User: What is the target?

Expert: It is a TF-B3 domain-containing protein from Acer, the maples, possibly just one domain of it.

User: The target sequence is: MASIFTKPLSKTDVSHRLAIPSKKLNEITTLSLGKKVRIPVIDATGRQWSFLLSTRNKGKFLKPVISGKEWLEFVKKKQLRKGDYITLCRETNQNKEVRFRIGIKYTGISIVLFGATIRTS

The starting binder, a nanobody numbered sequentially along its chain, is: EVQLQESGGGLVQAGGSLRLSCAASGSIVSTNLMGWYRQAPGKQREVVAVIFINGGTNYVDSVKGRFTISRDNAKNTVYLQMNSLKPEDTAVYYCNVIPDPDERPYEWGKGTLVTVSS

Predicted structure:
Amino acid sequence: MASIFTKPLSKTDVSHRLAIPSKKLNEITTLSLGKKVRIPVIDATGRQWSFLLSTRNKGKFLKPVISGKEWLEFVKKKQLRKGDYITLCRETNQNKEVRFRIGIKYTGISIVLFGATIRTS
Amino acid sequence: EVQLQESGGGLVQAGGSLRLSCAASGSIVSTNLMGWYRQAPGKQREVVAVIFINGGTNYVDSVKGRFTISRDNAKNTVYLQMNSLKPEDTAVYYCNVIPDPDERPYEWGKGTLVTVSS
């Protein structure tokens, strides 16, 4: 399993769409520029998500993003916030099939209050 | 200061070929995702071809099979070989780095005009 990228989440990443490093796009898809593709991504619980990857040729830049309902539901279910990290990984199984996995590192501050751990940021 | 200088454009009949060059200062060609863009009259600039740091390439559908992006890292130069040119390929062509969202964009060069007559 090889890491494609790790990044901190921005406000836009958690509220609208995940910006993908343009330099890493060809490690995720070979689809023509300006097209959309759904990519299956497996989280740490084994749940598969169907993320919409757009390689839109908009404005001055190639702006690859993951967007749509599945991304926003992932953010909500995992309680992701600005400053948390995600890692996208690629693995190839014995049948040469490529699979993508997404990992999370929470960076928020936690406190212990009355014996409970509370995430404050 | 990084500078980008496009050359090789001109007037060509449909079906013809041109080879564009993009000379860059510094070592940016080997360390960045590089792209060729074009801007037709009255339209926004668009990426048509990219070359990744690892040497992989990709294209928009309208130029696949006709255009080839390549580079010479030692000369810090990117190329676009354009074959089977069509009138709809008429545009000013630019090269540049394709930055990630947190990177400062590089200044555009003057571009090089390609005119394809029918």

Where does it sit?

Expert: It covers the target's helical stretch from Ser22 to Glu27 and nearby loops, around Pro21, Thr30 to Lys35 and Asn57 to Lys63. All structures and binding effects here are computational predictions, not experimental measurements. Each mutant is made from, and compared with, the incumbent, the best design so far.

User: The binder's Phe52, in CDR2, rests against target Lys23, Leu25 and Asn26. Would the F52Y mutant outcompete the incumbent?

Expert: No, it is predicted to lose. No reliable binding mode emerges, so its contacts are unknown. The added hydroxyl may crowd the helix or be buried without a partner.

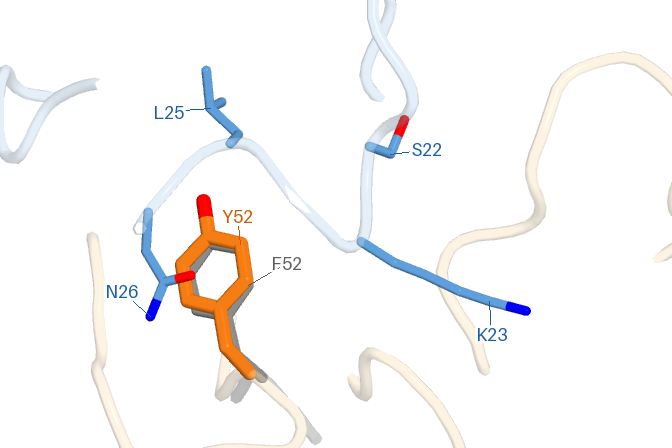
F52Y beside target Ser22, Lys23, Leu25 and Asn26, with the old side chain gray, the new one orange and the target blue. Dashes in these pictures mark polar contacts in a single prediction; the discussion ignores those that don't recur across predictions.

User: Binder Val50, also in CDR2, touches target Leu33. Is the effect of V50R on affinity positive, negative or null?

Expert: Strongly negative in the prediction, with no dependable placement on the target. A long, charged arginine probably suits this hydrophobic contact poorly.

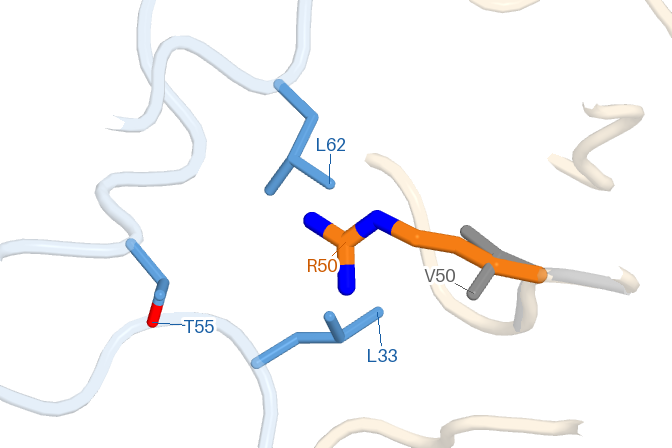
V50R overlaid on the incumbent's pose, with target Leu33, Thr55 and Leu62.

User: Say we combine T31Y, F52L and N58L. Binder Thr31, in CDR1, grazes target Lys23, and Phe52 lies on the helix. Asn58, in CDR2, hydrogen-bonds to the target's Leu31 backbone and touches its Leu33. Gain, loss or no real change?

Expert: A large predicted loss, and the complex is uncertain. Leucine cannot supply Asn58's side-chain hydrogen bond or Phe52's flat ring, but the blame cannot be assigned to one substitution.

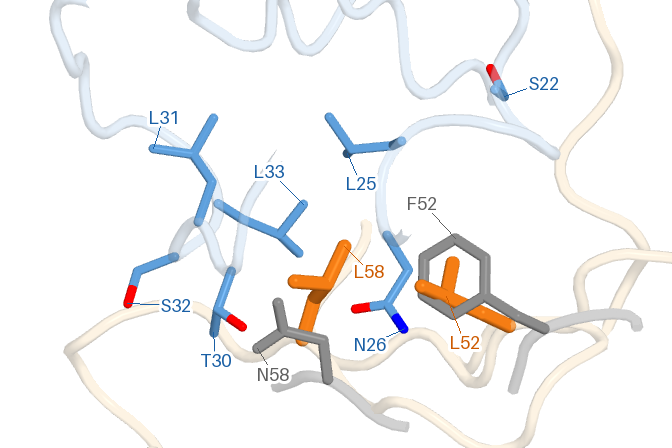
N58L and F52L near target Leu25, Asn26, Leu31 and Leu33.

User: Binder Asp100, in CDR3, touches target Pro21, hydrogen-bonds to the Ser22 backbone and forms a salt bridge with Lys23. Would D100H beat the incumbent?

Expert: No, it is expected to lose badly, and no trustworthy arrangement appears. Exposed backbone NH groups at the start of a helix welcome a carboxylate, which histidine probably cannot replace.

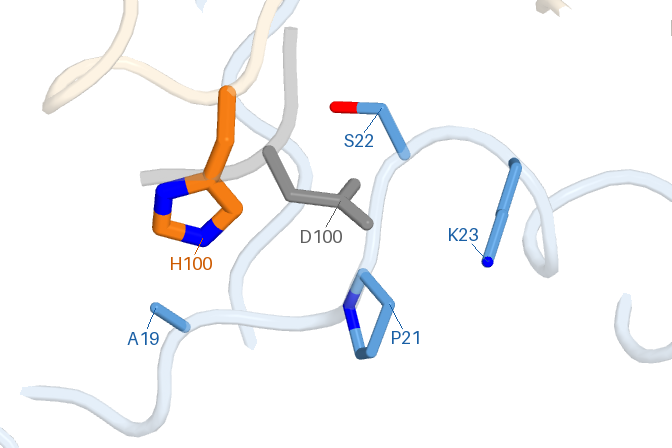
D100H with target Ala19, Pro21, Ser22 and Lys23.

User: Back at binder Phe52, against target Lys23, Leu25 and Asn26, what is the effect of F52D?

Expert: The computed effect is strongly negative, with the binding mode unresolved. Aspartate likely forfeits the ring's packing and places a charge near the target's leucine.

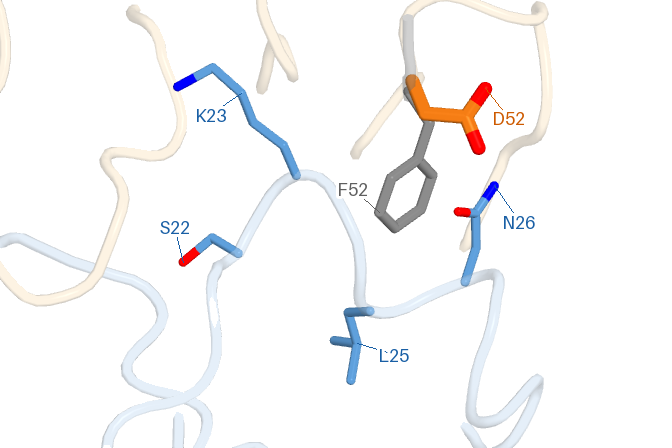
F52D superimposed on the incumbent's pose, beside target Lys23, Leu25 and Asn26.

User: Binder Asn32, in CDR1, brushes target Lys23, and Ile53, in CDR2, leans on it. Do N32K and I53S together bring a gain or a loss?

Expert: A predicted loss, without a clear docking position. The new lysine might repel target Lys23, or serine might offer too little nonpolar surface. The pair does not separate these possibilities.

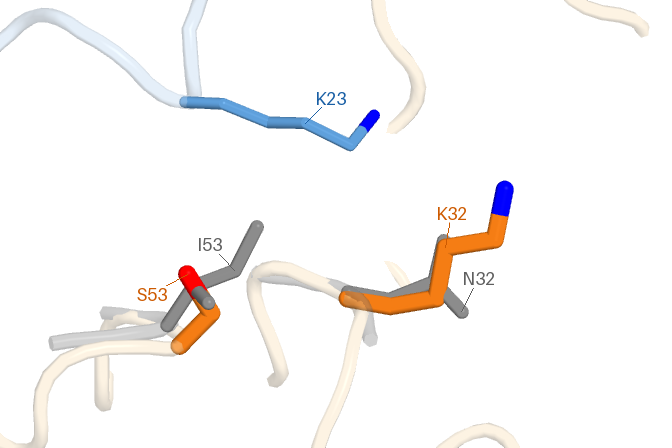
I53S and N32K overlaid on the incumbent's pose, around target Lys23.

User: Take binder Asn32 again, at the edge of target Lys23, and Ile98, in CDR3, against target Leu62. Would N32D with I98Y outcompete the incumbent?

Expert: No, the prediction puts it far behind and leaves its placement in doubt. An acid near lysine seems reasonable and tyrosine may be too bulky, but neither substitution is tested alone.

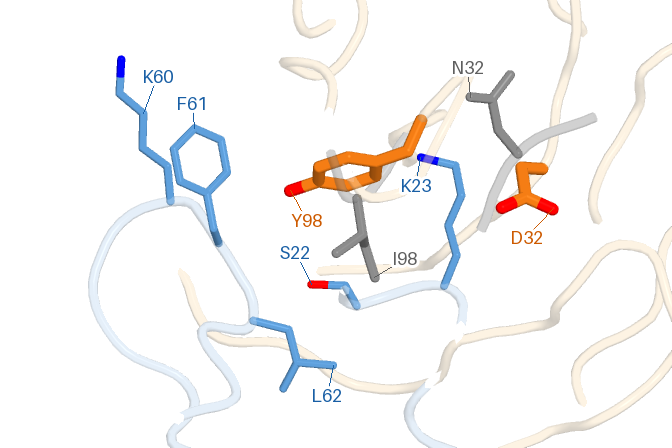
I98Y and N32D set on the incumbent's pose, with target Lys23, Phe61 and Leu62.

User: Binder Asn54, in CDR2, hydrogen-bonds to target Asn26. Is N54L positive, negative or null?

Expert: Strongly negative, as modelled, with no convincing complex. Leucine is similar in size but cannot hydrogen-bond through its side chain, so polarity probably matters here.

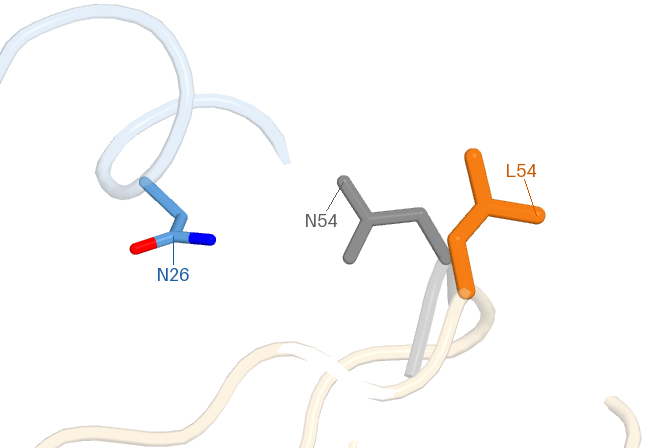
N54L next to target Asn26.

User: Say we put V50G into the binder, where valine meets target Leu33. Gain, loss or no real change?

Expert: A predicted loss, milder than with arginine, and the contacts cannot be established. Glycine probably leaves a gap and loosens the strand. Together, the two mutants suggest a need for a compact hydrophobic side chain.

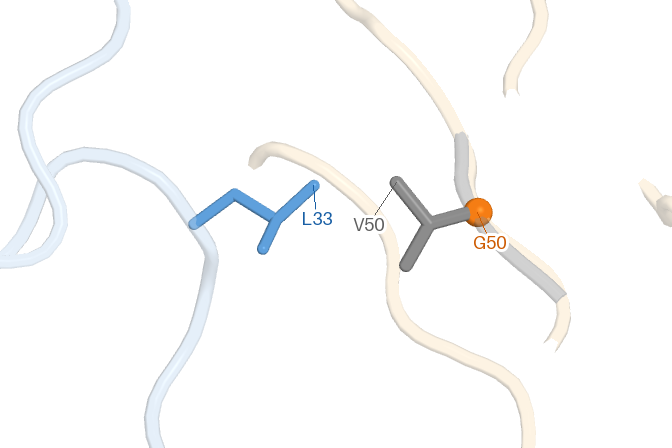
V50G overlaid on the incumbent's pose, facing target Leu33.

User: Binder Pro101, in CDR3, touches target Ala19. Would P101M outcompete the incumbent?

Expert: Yes, it is predicted to win, and becomes the incumbent. Methionine keeps the contact with target Ala19 and reaches Pro21, so the flexible side chain may add useful nonpolar packing. Binder Asp100 now also lies against target Ser22 but loses its salt bridge to Lys23, which suggests that bridge is dispensable.

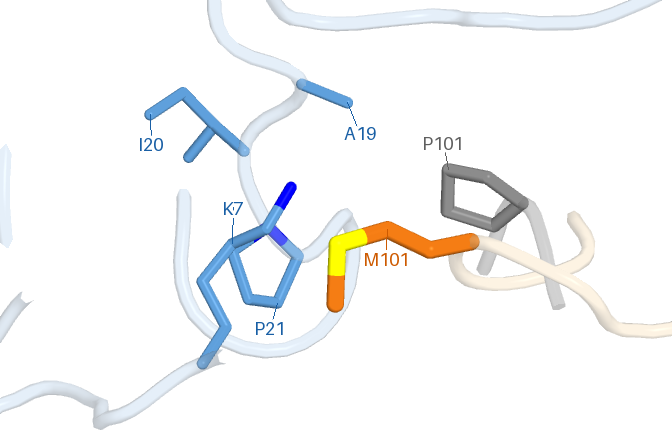
P101M with target Lys7, Ala19, Ile20 and Pro21.

User: In this incumbent, binder Ile53 only skims target Lys23. Asp100 contacts target Pro21, Ser22 and Lys23, with a hydrogen bond to the Ser22 backbone. What is the effect of I53P with D100E?

Expert: Positive in the prediction, so both are carried forward. Pro53 settles against target Lys23, and Glu100 hydrogen-bonds to the backbone of both Ser22 and Lys23, while binder Glu103 loses its salt bridge to that lysine. The longer acid may cap the helix better, and proline may stiffen CDR2, though their contributions cannot be separated.

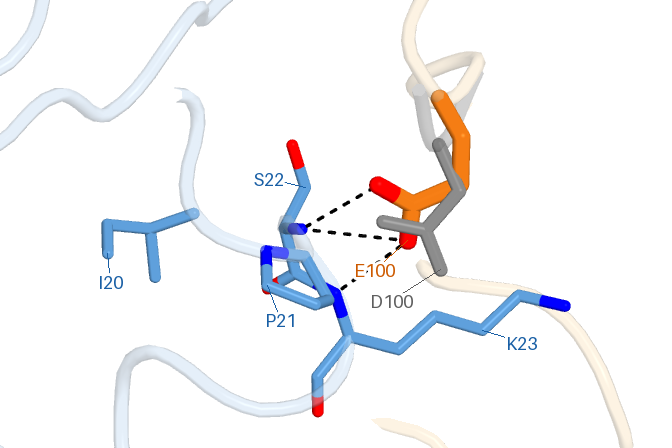
D100E with target Ile20, Pro21, Ser22 and Lys23.

User: Say we make T31G, N58S and M101P. Binder Thr31 now hydrogen-bonds through its backbone to target Lys23. Asn58 bonds to the target's Leu31 backbone and touches its Ser32 and Leu33, while Met101 barely reaches target Ala19. Gain or loss?

Expert: A predicted gain, making this the incumbent. Gly31 and Ser58 preserve those hydrogen bonds, Ser58 still touches target Leu33, and the restored Pro101 grazes target Phe61 and Lys63.

Elsewhere, binder Asn32 gains a hydrogen bond to target Lys23, Val47 meets target Leu33, and Ile98 meets target Phe61. Binder Tyr37 leaves that Phe61, and Phe52 leaves Lys23. Smaller side chains may let the interface resettle, but no single substitution earns the credit.

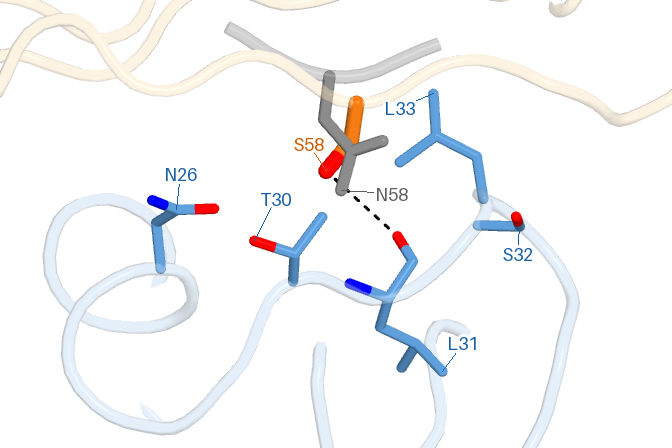
N58S among target Asn26, Thr30, Leu31, Ser32 and Leu33.

User: The binder's own Leu33, in CDR1, sits against target Ser22. Would L33A beat the incumbent?

Expert: No, it is predicted to lose heavily, with no settled binding mode. Alanine may leave space beside the helix, although that modest contact does not fully explain the size of the drop.

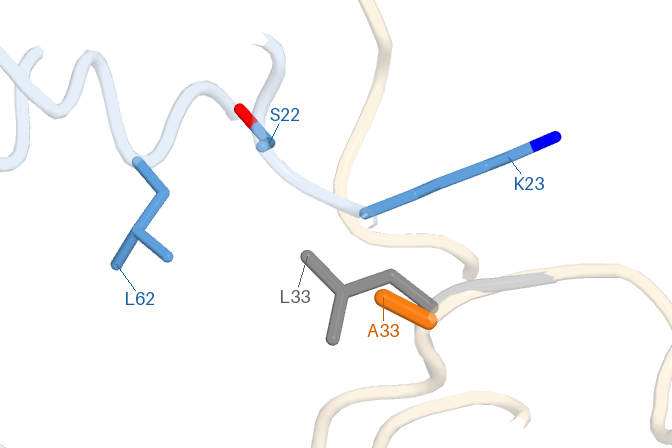
L33A superimposed on the incumbent's pose, with target Ser22, Lys23 and Leu62.

User: Binder Gly31 hydrogen-bonds through its backbone to target Lys23, and Pro53 rests on that lysine. Tyr59, in CDR2, pairs backbone to backbone with target Leu33. Are G31Y, P53Q and Y59I together positive, negative or null?

Expert: The computed effect is strongly negative, and the docking is unclear. Backbone bonds could in principle survive, so altered loop shape or crowding is plausible. Any of the substitutions could be responsible.

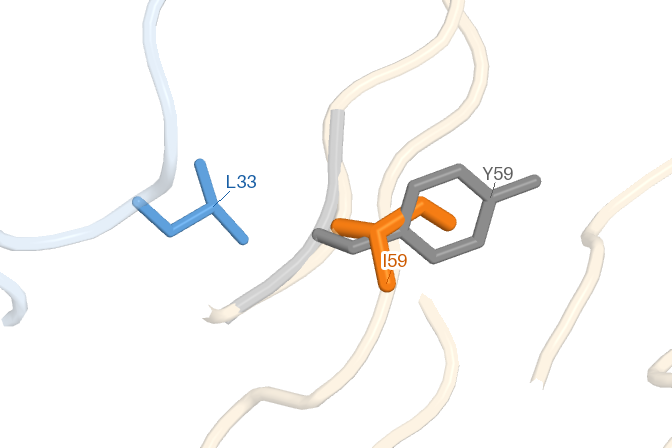
Y59I overlaid on the incumbent's pose, beside target Leu33.

User: Say we introduce L33R, V50T and F52Y. Binder Leu33 touches target Ser22, Val50 touches target Leu33, and Phe52 covers target Leu25 and Asn26. Gain, loss or no real change?

Expert: A large predicted loss, with no credible complex to inspect. Each substitution adds polarity to a packing position, which may be costly, though their separate effects here are unknown.

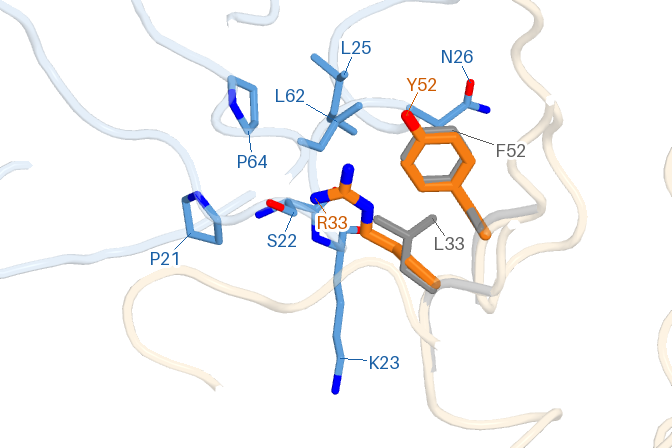
F52Y and L33R set on the incumbent's pose, near target Ser22, Leu25, Asn26 and Leu62.

User: Now pair L33A, at the binder leucine touching target Ser22, with R104E, at a CDR3 arginine that makes no lasting target contact. Would that outcompete the incumbent?

Expert: Plausibly not; they look evenly matched in the prediction, and the incumbent stays. Ala33 only brushes target Ser22 and Lys23, and Glu104 has no stable partner. Binder Ile98 gains contact with target Ser22, while the backbones of Pro99 and Val47 bond to target Ser22 and Asn57, respectively. Binder Asn32 loses its bond to target Lys23, and Tyr37 lets go of target Lys60.

Since L33A alone fares so poorly, R104E appears to compensate. Added negative charge near a lysine-rich site could help, but no direct contact explains it.

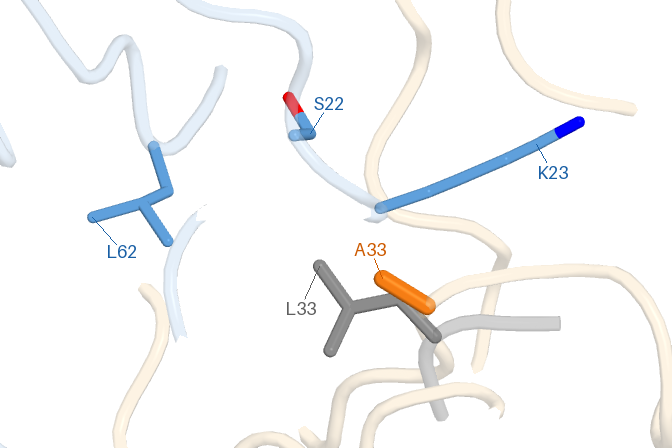
L33A with target Ser22, Lys23 and Leu62.

User: Binder Phe52 lies on target Leu25 and Asn26 in the incumbent. What is the effect of F52Y alone in this background?

Expert: Strongly negative by prediction, a larger drop than in the starting binder, and again without a reliable placement. The hydroxyl seems unwelcome in both settings.

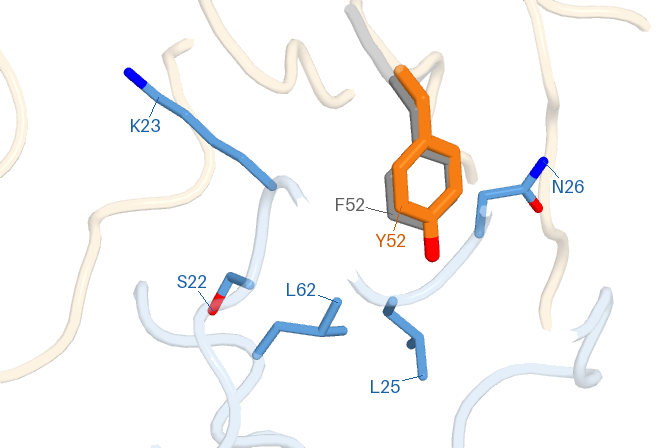
F52Y overlaid on the incumbent's pose, with target Ser22, Lys23, Leu25, Asn26 and Leu62.

User: Which design is best overall?

Expert: The incumbent carrying T31G, I53P, N58S and D100E, with position 101 back to proline. It is predicted to bind far better than the start, through a confidently modelled interface.

Its sequence is: EVQLQESGGGLVQAGGSLRLSCAASGSIVSGNLMGWYRQAPGKQREVVAVIFPNGGTSYVDSVKGRFTISRDNAKNTVYLQMNSLKPEDTAVYYCNVIPEPDERPYEWGKGTLVTVSS

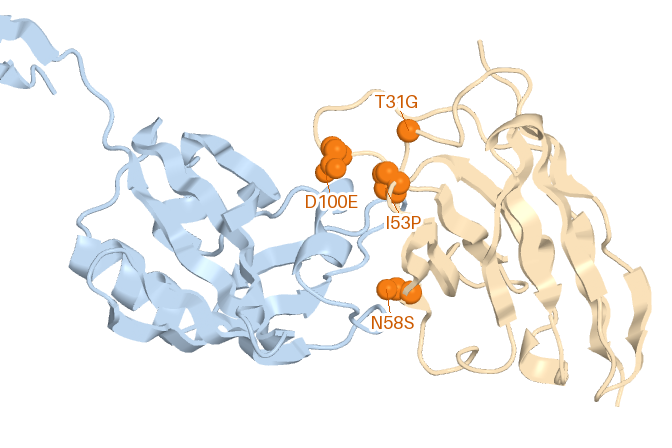
The whole final complex, with the target pale blue, the binder pale orange and side chains that differ from the start as orange spheres.

User: What does this target want from a binder?

Expert: At the target's helix, the predictions favor an acid at binder position 100, with glutamate bonding to the Ser22 and Lys23 backbone in the best design. Binder Gly31, Asn32, Pro53 and Glu103 surround target Lys23. They also favor phenylalanine at binder 52 over target Leu25, a polar side chain at 54, and leucine at 33, although alanine is tolerated there alongside R104E.

At target Leu33, they favor compact hydrophobic packing from binder Val50, supported by Val47 and Val60. Binder Ser58 and Tyr59 hydrogen-bond to this loop's backbone, and framework Asp61 and Lys64 engage target Ser32, with Asp61 also pairing with Lys35. Binder Tyr37, Ile98, Pro99, Pro105 and Trp108 cover target Lys60 to Leu62. Most of these supporting positions are not tested individually.

The predictions argue against arginine or glycine at binder 50, tyrosine or aspartate at 52, leucine at 54 and histidine at 100. Overall, they favor close nonpolar packing bordered by hydrogen bonds to the target's exposed backbone.